The target was 3-dehydroquinate dehydratase from Bacteroides sp.

Target sequence: MICVSIAGSEQLPEILRLRADMLELRFDLIREEPKMLFSLIPASVRVVATCRPGNMDDTERMDLLKASVDRGAAFLDLEIESSPGYFRELAGYAVEQGCQVIVSYHNHELTPGGDQLKAILEKAYQMGASVAKIATQVHSREDIGNLLSLYELPGRKVVIGMGERGRITRVAAPYLGAEFTFAAPEEGPGTAPGQLTYRRLKKIFQTIGPA

Starting minibinder sequence: MSRFDFDDDDDLEELIDKLIRAIVLLMRDDGFFDDDDDDDDDRYERFLRRFRRLARRFQRYLERNNGSFIKKFGYFIFDVTNDGDFDFFDDLDD

Predicted structure:
């Protein structure tokens, strides 16, 4: 399953025309409200609701994410660094409505060592993650080895490398047991360096066969 | 229950073959094969055959050497996809 990260509503028509089955809505980047965005997305498409910290306070972020749960989001992405109150309120709200929780860790500078990555993964499950997500900047072969070795551990997860040098991990992940992988939209801003477009990634999977 | 139970040699061989094919497709899409006098399809097919032979040797090496074989596979896919260097395979060719 390929999840397409959407950073602007203008990216939706092309991705829906290409028949994407899963989308991530970055509400920290999208101007439109959840009600409007969900009205454009077929009910058969799974939605990950994400709102990274930055320009919005936790109250604004919580309101957007709860509204997305109300609209039928399949997953809510909550950062591993979230304050306990913010996390408990949103995770509880999501679970009550059958929405699954992704606990996510990002490192845009480097990939932590193997033991540190294992500790991050375990912490995500201890917080109550349905799916743990780890995405880190790749600089070396050792970074890819440490990331991919996490698939030897139990639990639902998505582990990918960011940057041009980590691009292959987005292809490898489903075959190693990832819950899904991430693709960029065809045009406009991407959400992470080194993403492959949905069209490219779909063609690769169609050519080499299912996981 | 990981998808990768290393007790199943056929599943591991299939995985390695799929990932090698994916690497070759990415290299083609990035234009890696554009600078030869040969027909692109013929060069692609020769390249794919070479990769498959090396992938089988690499698989047998990984199966014989327990431990962090996922890390060694990660090194392999990093080197091939980022450097285009096949010397790693020659070092495994014993």
């Amino acid at each position: 399953m390929i999840c397409v990260s959407i950073a602007g509503s203008e990216q939706l028509p092309e991705i829906l025309r290409l028949r994407a089955d899963m989308l991530e809505l970055r509400f920290d980047l999208i101007r439109e409200e959840p009600k409007m965005l969900f009205s454009l997305i077929p009910a058969s498409v799974r939605v990950v609701a994400t709102c990274r910290p930055g320009n919005m306070d936790d109250t604004e972020r919580m309101d957007l994410l709860k509204a997305s749960v109300d609209r039928g989001a399949a997953f809510l992405d909550l950062e591993i660094e979230s304050s306990p109150g913010y996390f408990r309120e949103l995770a509880g709200y999501a679970v009550e409505q059958g929405c699954q929780v992704i606990v996510s860790y990002h490192n845009h500078e480097l990939t932590p060592g193997g033991d540190q990555l294992k500790a991050i993964l375990e912490k995500a499950y201890q917080m109550g993650a349905s799916v743990a997500k780890i995405a880190t900047q790749v600089h070396s072969r050792e970074d890819i080895g440490n990331l991919l070795s996490l698939y030897e551990l139990p639990g639902r997860k998505v582990v990918i490398g960011m940057g041009e040098r980590g691009r292959i991990t987005r292809v490898a992940a489903p075959y190693l047991g990832a819950e899904f992988t991430f693709a960029a939209p065809e045009e406009g801003p991407g959400t992470a360096p080194g993403q492959l477009t949905y069209r490219r990634l779909k063609k690769i999977f169609q050519t080499i066969g299912p996981a | 229950m990981s998808r990768f139970d290393f007790d199943d040699d056929d599943d591991l061989e299939e995985l390695i073959d799929k990932l090698i094919r994916a690497i070759v497709l990415l290299m083609r899409d990035d234009g890696f094969f554009d600078d030869d006098d040969d027909d692109d399809d013929d060069r692609y097919e020769r390249f794919l055959r070479r990769f498959r032979r090396l992938a089988r040797r690499f698989q047998r090496y990984l199966e014989r050497n327990n431990g962090s074989f996922i890390k060694k596979f990660g090194y392999f896919i990093f080197d091939v996809t980022n450097d285009g260097d096949f010397d790693f395979f020659d070092d495994l060719d014993d």

All structures and binding effects described here were predicted by computation, not measured.

## Variant 1: L15I/K18I/F78E

In the binder's first helix, Leu15 and Lys18 lay against target Tyr175, and Lys18 hydrogen-bonded to the backbone of target Pro210. In its third helix, Phe78 sat among target Val138, Ser140, Arg141, Ile144 and Arg165.

Computed binding went down sharply, and the starting sequence remained the working design. The variant could not be placed reliably. Putting a charge against Ile144 may have been costly, though either isoleucine could share the blame.

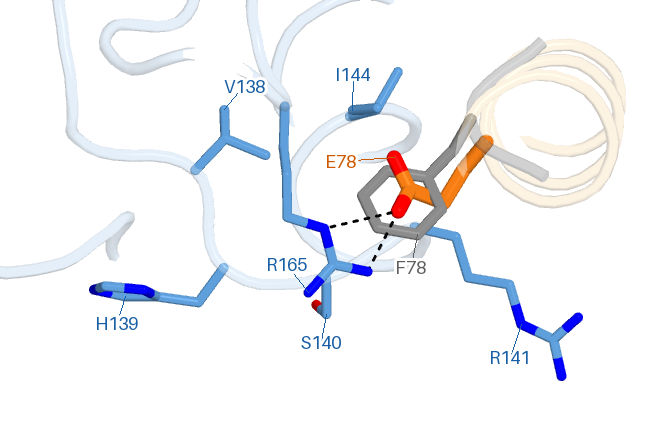
F78E is shown with target Val138, Arg141, Ile144 and Arg165, the old side chain in gray, the new one in orange and target residues in blue. The close-ups each come from a single predicted structure, whose polar contacts are dashed; the discussion ignores those that don't recur across predictions.

## Variant 2: M1S/Y75I/F78Y

Binder Met1 had no lasting contact, Tyr75 rested on target Arg141 and Glu142, and Phe78 occupied the site beside target Ile144.

Computed binding held about level, and nothing was kept. Ile75 touched only Arg141, while Tyr78 preserved the ring's packing and added hydrogen bonds to target Arg165 and the His139 backbone. Gains and losses may have cancelled.

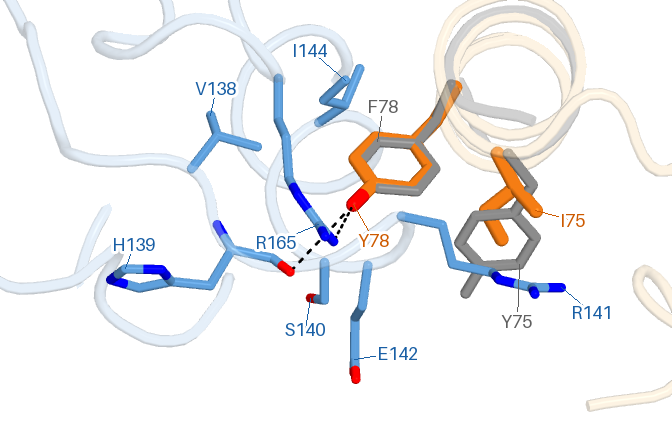
F78Y and Y75I appear with target His139, Arg141, Glu142, Ile144 and Arg165.

## Variant 3: S2A/F4Y/I70L

In the binder's opening loop, Ser2 grazed target Glu152 and Phe4 lay on target Leu176. Ile70, in the third helix, met target Leu148, Ser149 and Glu152.

Computed binding went up, making this the working design. Ala2 brushed target Pro174, Leu176 and Gly177, and Tyr4 shifted to target Tyr175. Leu70 traded Ser149 for target Tyr151, and its backbone hydrogen-bonded to Glu152. Leucine's branching may fit better here, but its contribution was not isolated.

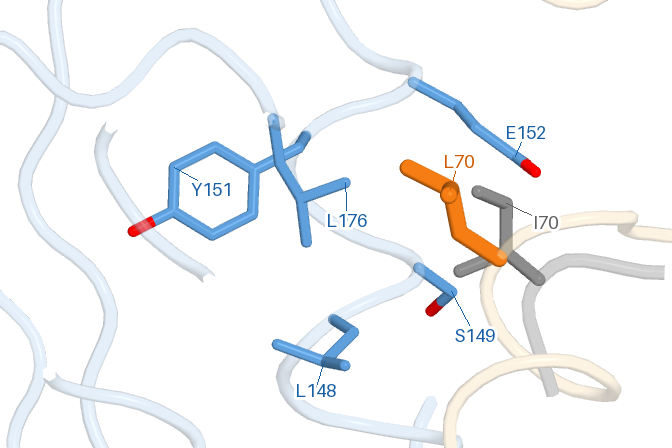
I70L is shown with target Leu148, Ser149, Tyr151 and Glu152.

## Variant 4: R3Y/L26K

Binder Arg3 touched target Ala211 and hydrogen-bonded to its backbone. Leu26, in the first helix, nestled against target Leu196 and Ile204.

A steep drop in computed binding ruled the pair out. No dependable complex emerged. Lysine probably suited that greasy patch poorly, since burying a charge strips away its water, though losing Arg3 may also have mattered.

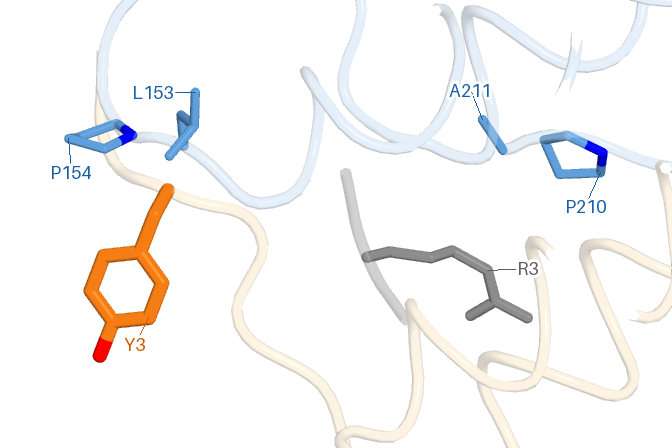
R3Y, laid onto the earlier design's pose, appears with target Pro210 and Ala211.

## Variant 5: M1Q/G74R

Binder Met1 now touched target Pro174. Gly74, in the third helix, lay just within reach of target Arg141, Ile144, Gly145 and Leu148.

The variant was dropped because computed binding went far down. Its placement was uncertain. Where glycine faces another helix this closely, arginine probably lacks room, and it would also bring positive charge near Arg141.

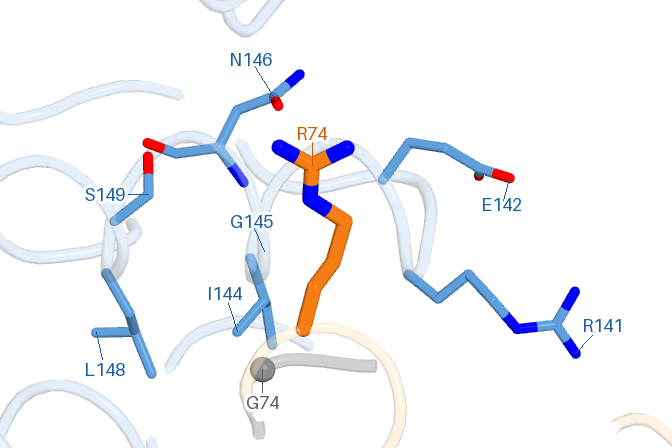
G74R, laid onto the earlier design's pose, appears with target Arg141, Ile144, Gly145 and Leu148.

## Variant 6: L15S/A22V/D30L

Along the binder's first helix, Leu15 covered target Tyr175 and Leu176, Ala22 skimmed target Val171, Ile204 and Ile208, and Asp30 formed salt bridges with target Arg167 and Arg200.

Computed binding went down heavily, so the working design stood. Val22 reached Ile208, but Ser15 lost steady contact and Leu30 only grazed Arg200. Giving up both nonpolar packing and charge pairing likely outweighed any gain.

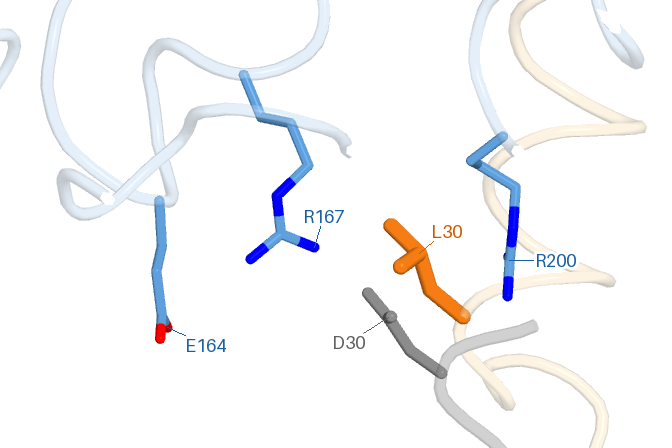
D30L is shown with target Glu164, Arg167 and Arg200.

## Variant 7: F73I/F78Y/D79E

In the binder's third helix, Phe73 brushed target Leu148, Phe78 contacted target Val138 through Arg141, Ile144 and Arg165, and Asp79 paired with Arg141.

These mutations took computed binding down and were discarded. Ile73 had no steady partner, Tyr78 lost Val138 and His139, and Glu79 kept the salt bridge. Since F78Y had appeared in a neutral variant, its companions were the likelier culprits.

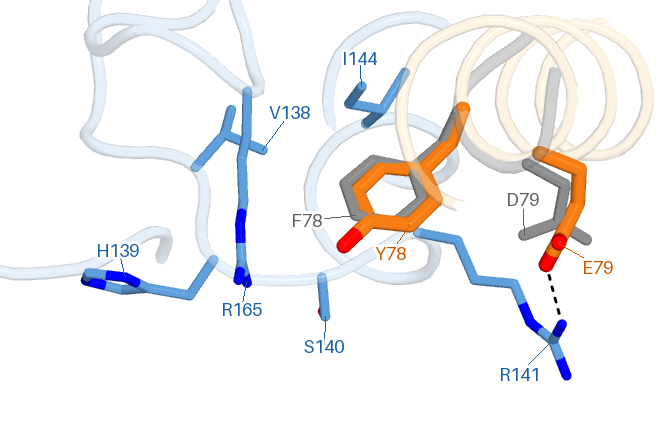
F78Y and D79E appear with target Val138, His139, Arg141, Ile144 and Arg165.

## Variant 8: I23V/F78Y

Binder Ile23, in the first helix, leaned on target Ile168, while Phe78 still sat by target Arg141, Ile144 and Arg165.

This time computed binding went up, and both mutations entered the working design. Val23 retained Ile168, Tyr78 retained those neighbors, and binder Leu25 gained target Ile208. The smaller valine may have let the helix settle closer. F78Y had now accompanied level, lower and higher results, so its own effect was unclear.

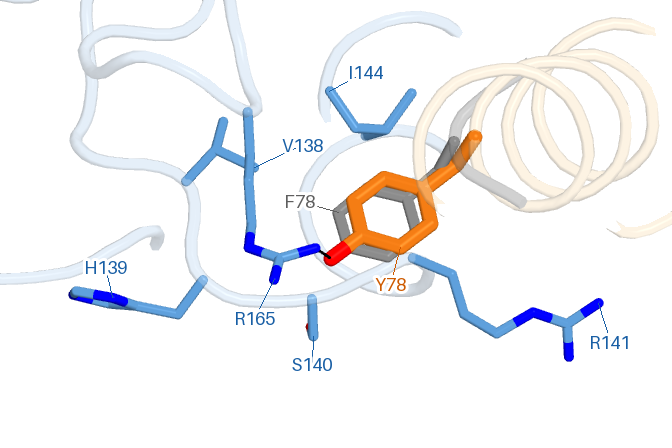
F78Y is shown with target Ser140, Arg141, Ile144 and Arg165.

## Variant 9: R21Q/D29Q

On the binder's first helix, Arg21 lay against target Ile208 and Asp29 made a salt bridge with target Arg200.

Up went computed binding, and the pair was carried forward. Gln21 kept Ile208. Gln29 hydrogen-bonded to Arg200, including its backbone, and lay against it and target Ile204, while binder Ala22 and Leu26 gained target Val171. A longer, neutral side chain may suit this border between charged and oily surfaces.

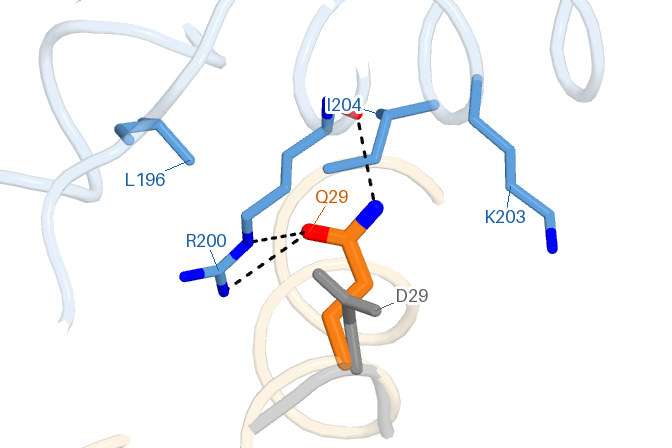
D29Q is shown with target Leu196, Arg200, Lys203 and Ile204.

## Variant 10: L25M/Y78H/F88V

Binder Leu25 spanned target Ile204, Thr207 and Ile208. Tyr78 lay among target Ser140, Arg141, Ile144 and Arg165, hydrogen-bonding to the last, and Phe88, in the fourth helix, grazed Arg141.

Computed binding went down, and none was retained. Met25 exchanged Ile208 for target Lys203, His78 kept the hydrogen bond to Arg165 but not the packing against it, and Val88 remained peripheral. Reduced nonpolar contact was a plausible cause.

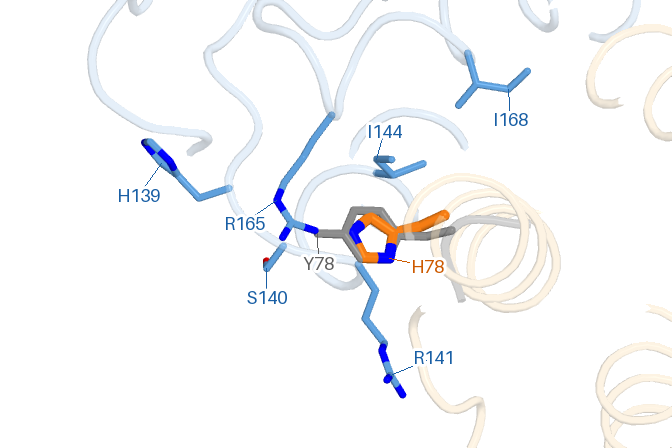
Y78H appears with target Ser140, Arg141, Ile144 and Arg165.

## Variant 11: Q21I/L25M/L26A

Binder Gln21 and Leu25 shared target Ile208, and Leu26 reached target Arg167, Ile168, Val171, Leu196 and Ile204.

The working design stayed, as computed binding went down by a wide margin. Ile21 kept its contact, Met25 again lost Ile208, and Ala26 made only glancing contacts. Alanine probably left a hollow where leucine had filled a hydrophobic pocket.

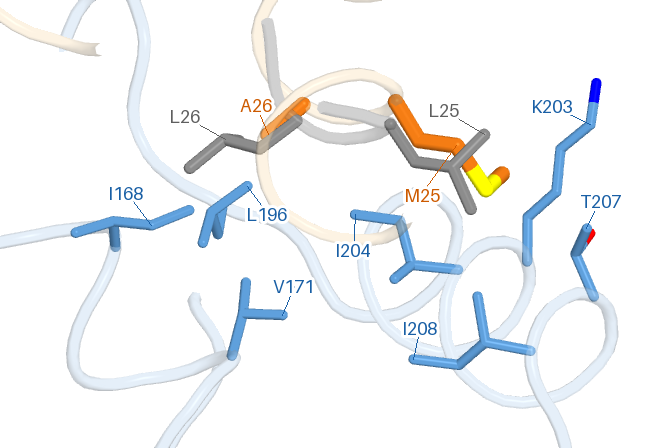
L26A and L25M appear with target Ile168, Val171, Leu196, Ile204 and Ile208.

## Variant 12: F6L/Y75I/D91E

Binder Phe6, in the opening loop, and Asp91, in the fourth helix, lacked steady target contacts. Tyr75 touched target Arg141, Glu142 and Gly145.

With computed binding going up, all three joined the working design. Leu6 reached target Glu152, Ile75 touched only Arg141, and Glu91 stayed clear, while binder Tyr78 gained target Ile168. The new packing may have helped, but Y75I had earlier been part of a neutral variant and could not be credited alone.

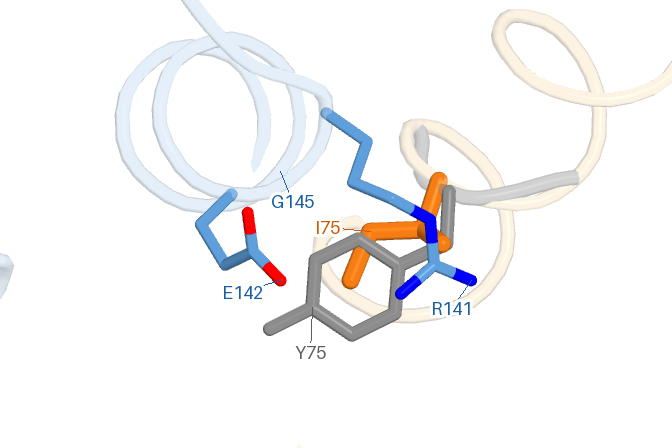
Y75I is shown with target Arg141, Glu142 and Gly145.

## Variant 13: D30E/K71M/I77Y

Binder Asp30 bridged target Arg167 and Arg200. In the third helix, Lys71 lay over target Gly145 and hydrogen-bonded to target Asn146, and Ile77 touched target Ile168.

Computed binding went down drastically, and the variant was set aside. No trustworthy arrangement was found. Tyrosine may have crowded Ile168, or the longer glutamate may have misplaced its charge.

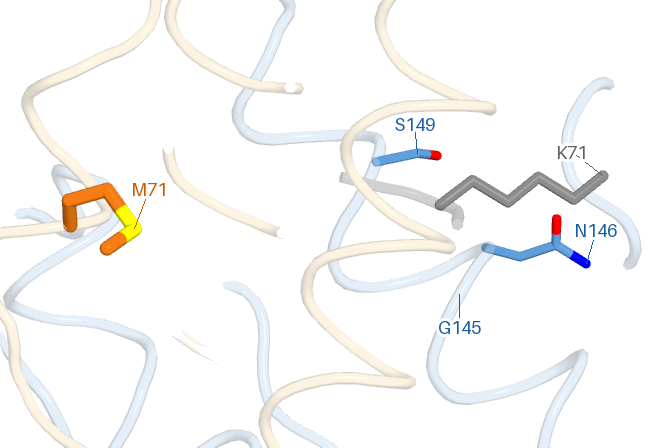
K71M, laid onto the earlier design's pose, appears with target Gly145, Asn146 and Ser149.

## Variant 14: K18V/D39S/K71Y

Binder Lys18 contacted target Tyr175 and Ile208 and hydrogen-bonded to the target's Pro210 backbone. Asp39, in a loop, had no steady partner, and Lys71 met target Gly145 and Asn146.

Computed binding was essentially unchanged, as was the working design. Val18 and Tyr71 preserved the packing without the hydrogen bonds, suggesting that neither lysine's bond was essential.

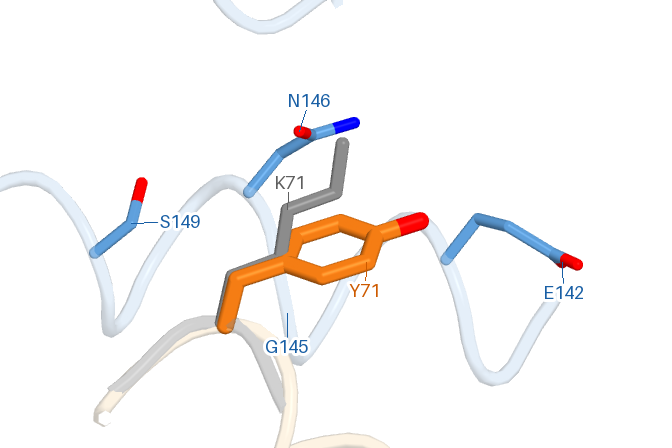
K71Y is shown with target Gly145, Asn146 and Ser149.

## Variant 15: M1S/S68K

Binder Met1 skimmed target Ala211, and Ser68, in the loop before the third helix, hydrogen-bonded to target Glu152.

Both mutations were left behind after computed binding went down. Ser1 made no steady contact, and Lys68 lost the hydrogen bond and approached target Lys118. Repulsion between the lysines was a likely cause, especially as M1S had appeared in a neutral variant.

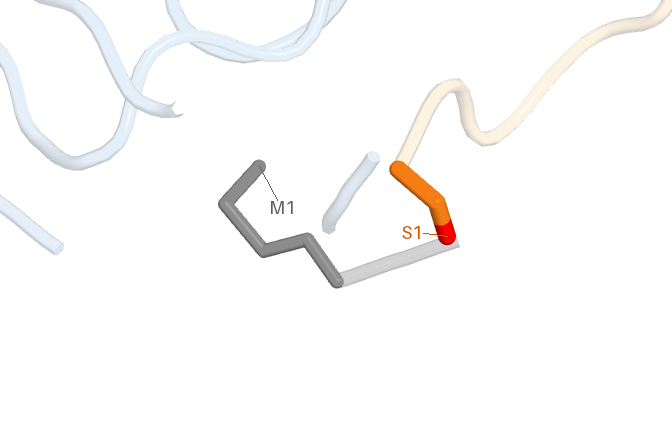
M1S is shown with the old binder laid onto the new pose and no target residue near enough to draw.

## Variant 16: L6F/Q29E/I75Y

Binder Leu6 rested on target Glu152, Gln29 engaged target Arg200 and Ile204, and Ile75 touched target Arg141.

Computed binding went down, so the working design kept its residues. Phe6 only brushed Glu152, Tyr75 regained target Glu142 and Gly145, and binder Tyr78 lost target Ile168. Glu29 formed salt bridges with Arg200 and target Lys203, yet these evidently did not compensate, perhaps because exposed charges interact nearly as well with water.

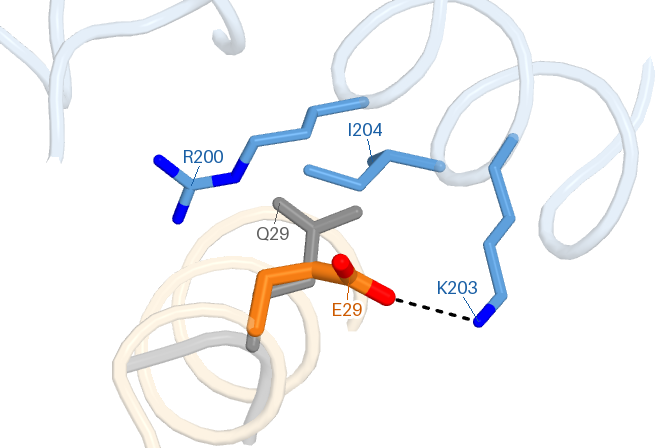
Q29E appears with target Arg200, Lys203 and Ile204.

## Variant 17: L6N/L25F

Binder Leu6 lay against target Glu152, and Leu25 against target Ile204, Thr207 and Ile208.

The result was a large move down in computed binding, and neither mutation survived. The complex could not be modelled with confidence. A rigid ring may have overfilled position 25, though the polar Asn6 could also have contributed.

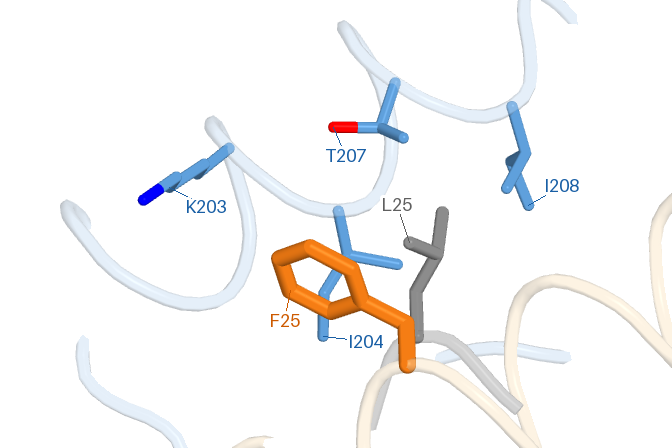
L25F is shown with target Lys203, Ile204, Thr207 and Ile208.

## Variant 18: K18F/L25I

Binder Lys18 and Leu25 both touched target Ile208, with Lys18 also reaching target Tyr175 and the Pro210 backbone.

Computed binding went down sharply, leaving the working design in place. Both new residues lost Ile208, and Phe18 lost the backbone hydrogen bond. Because the Val18 variant had tolerated losing that bond while keeping Ile208, disrupted packing seemed the better explanation.

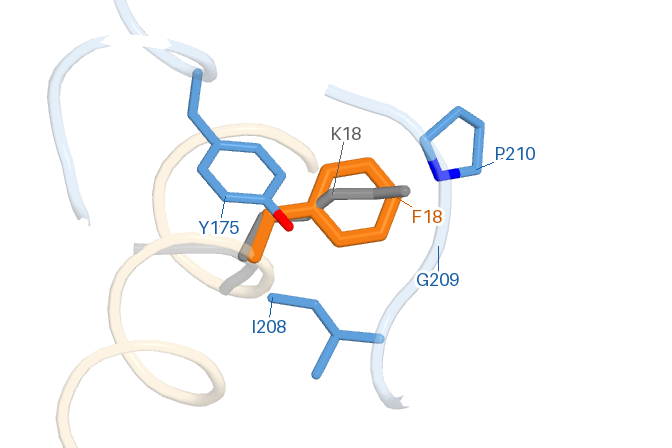
K18F appears with target Tyr175, Ile208 and Pro210.

## The final design and what the predictions favor

The best design was variant 12, carrying S2A/F4Y/F6L/R21Q/I23V/D29Q/I70L/Y75I/F78Y/D91E. Its computed binding was far above the start's, and its interface was predicted with confidence.

Final sequence: MARYDLDDDDDLEELIDKLIQAVVLLMRQDGFFDDDDDDDDDRYERFLRRFRRLARRFQRYLERNNGSFLKKFGIFIYDVTNDGDFDFFDELDD

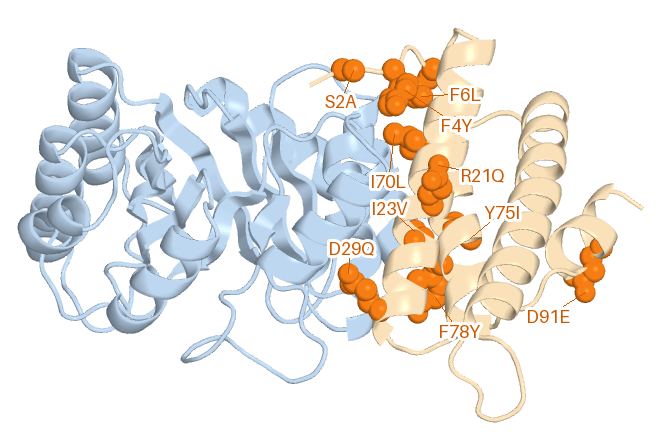
The whole final complex is shown with the target pale blue, the binder pale orange and side chains that differ from the start as orange spheres.

Since mutations always came in groups, these preferences remain inferences. On the binder's first helix, the predictions favor leucines at 15 and 19 against target Tyr175 and Leu176, at 25 against target Ile204 and Ile208, and at 26 in the pocket around target Ile168, Val171 and Leu196. They favor small nonpolar residues at 22 and 23, a residue at 18 that keeps touching Ile208, and glutamine at 29 with aspartate at 30 facing target Arg200.

On the third helix, they favor Leu70 against target Leu148 and Tyr151, glycine at 74, isoleucine at 75 and 77, tyrosine or phenylalanine at 78 beside target Ile144, and Asp79 paired with target Arg141. Loop residues Leu6 and Ser68 suit target Glu152.

The predictions argue against charge at binder positions 26 and 78, positive charge at 68, bulk at 74 and 77, and shrinking or reshaping the leucines at 15, 25 and 26. Overall, they favor closely fitted nonpolar packing over extra salt bridges.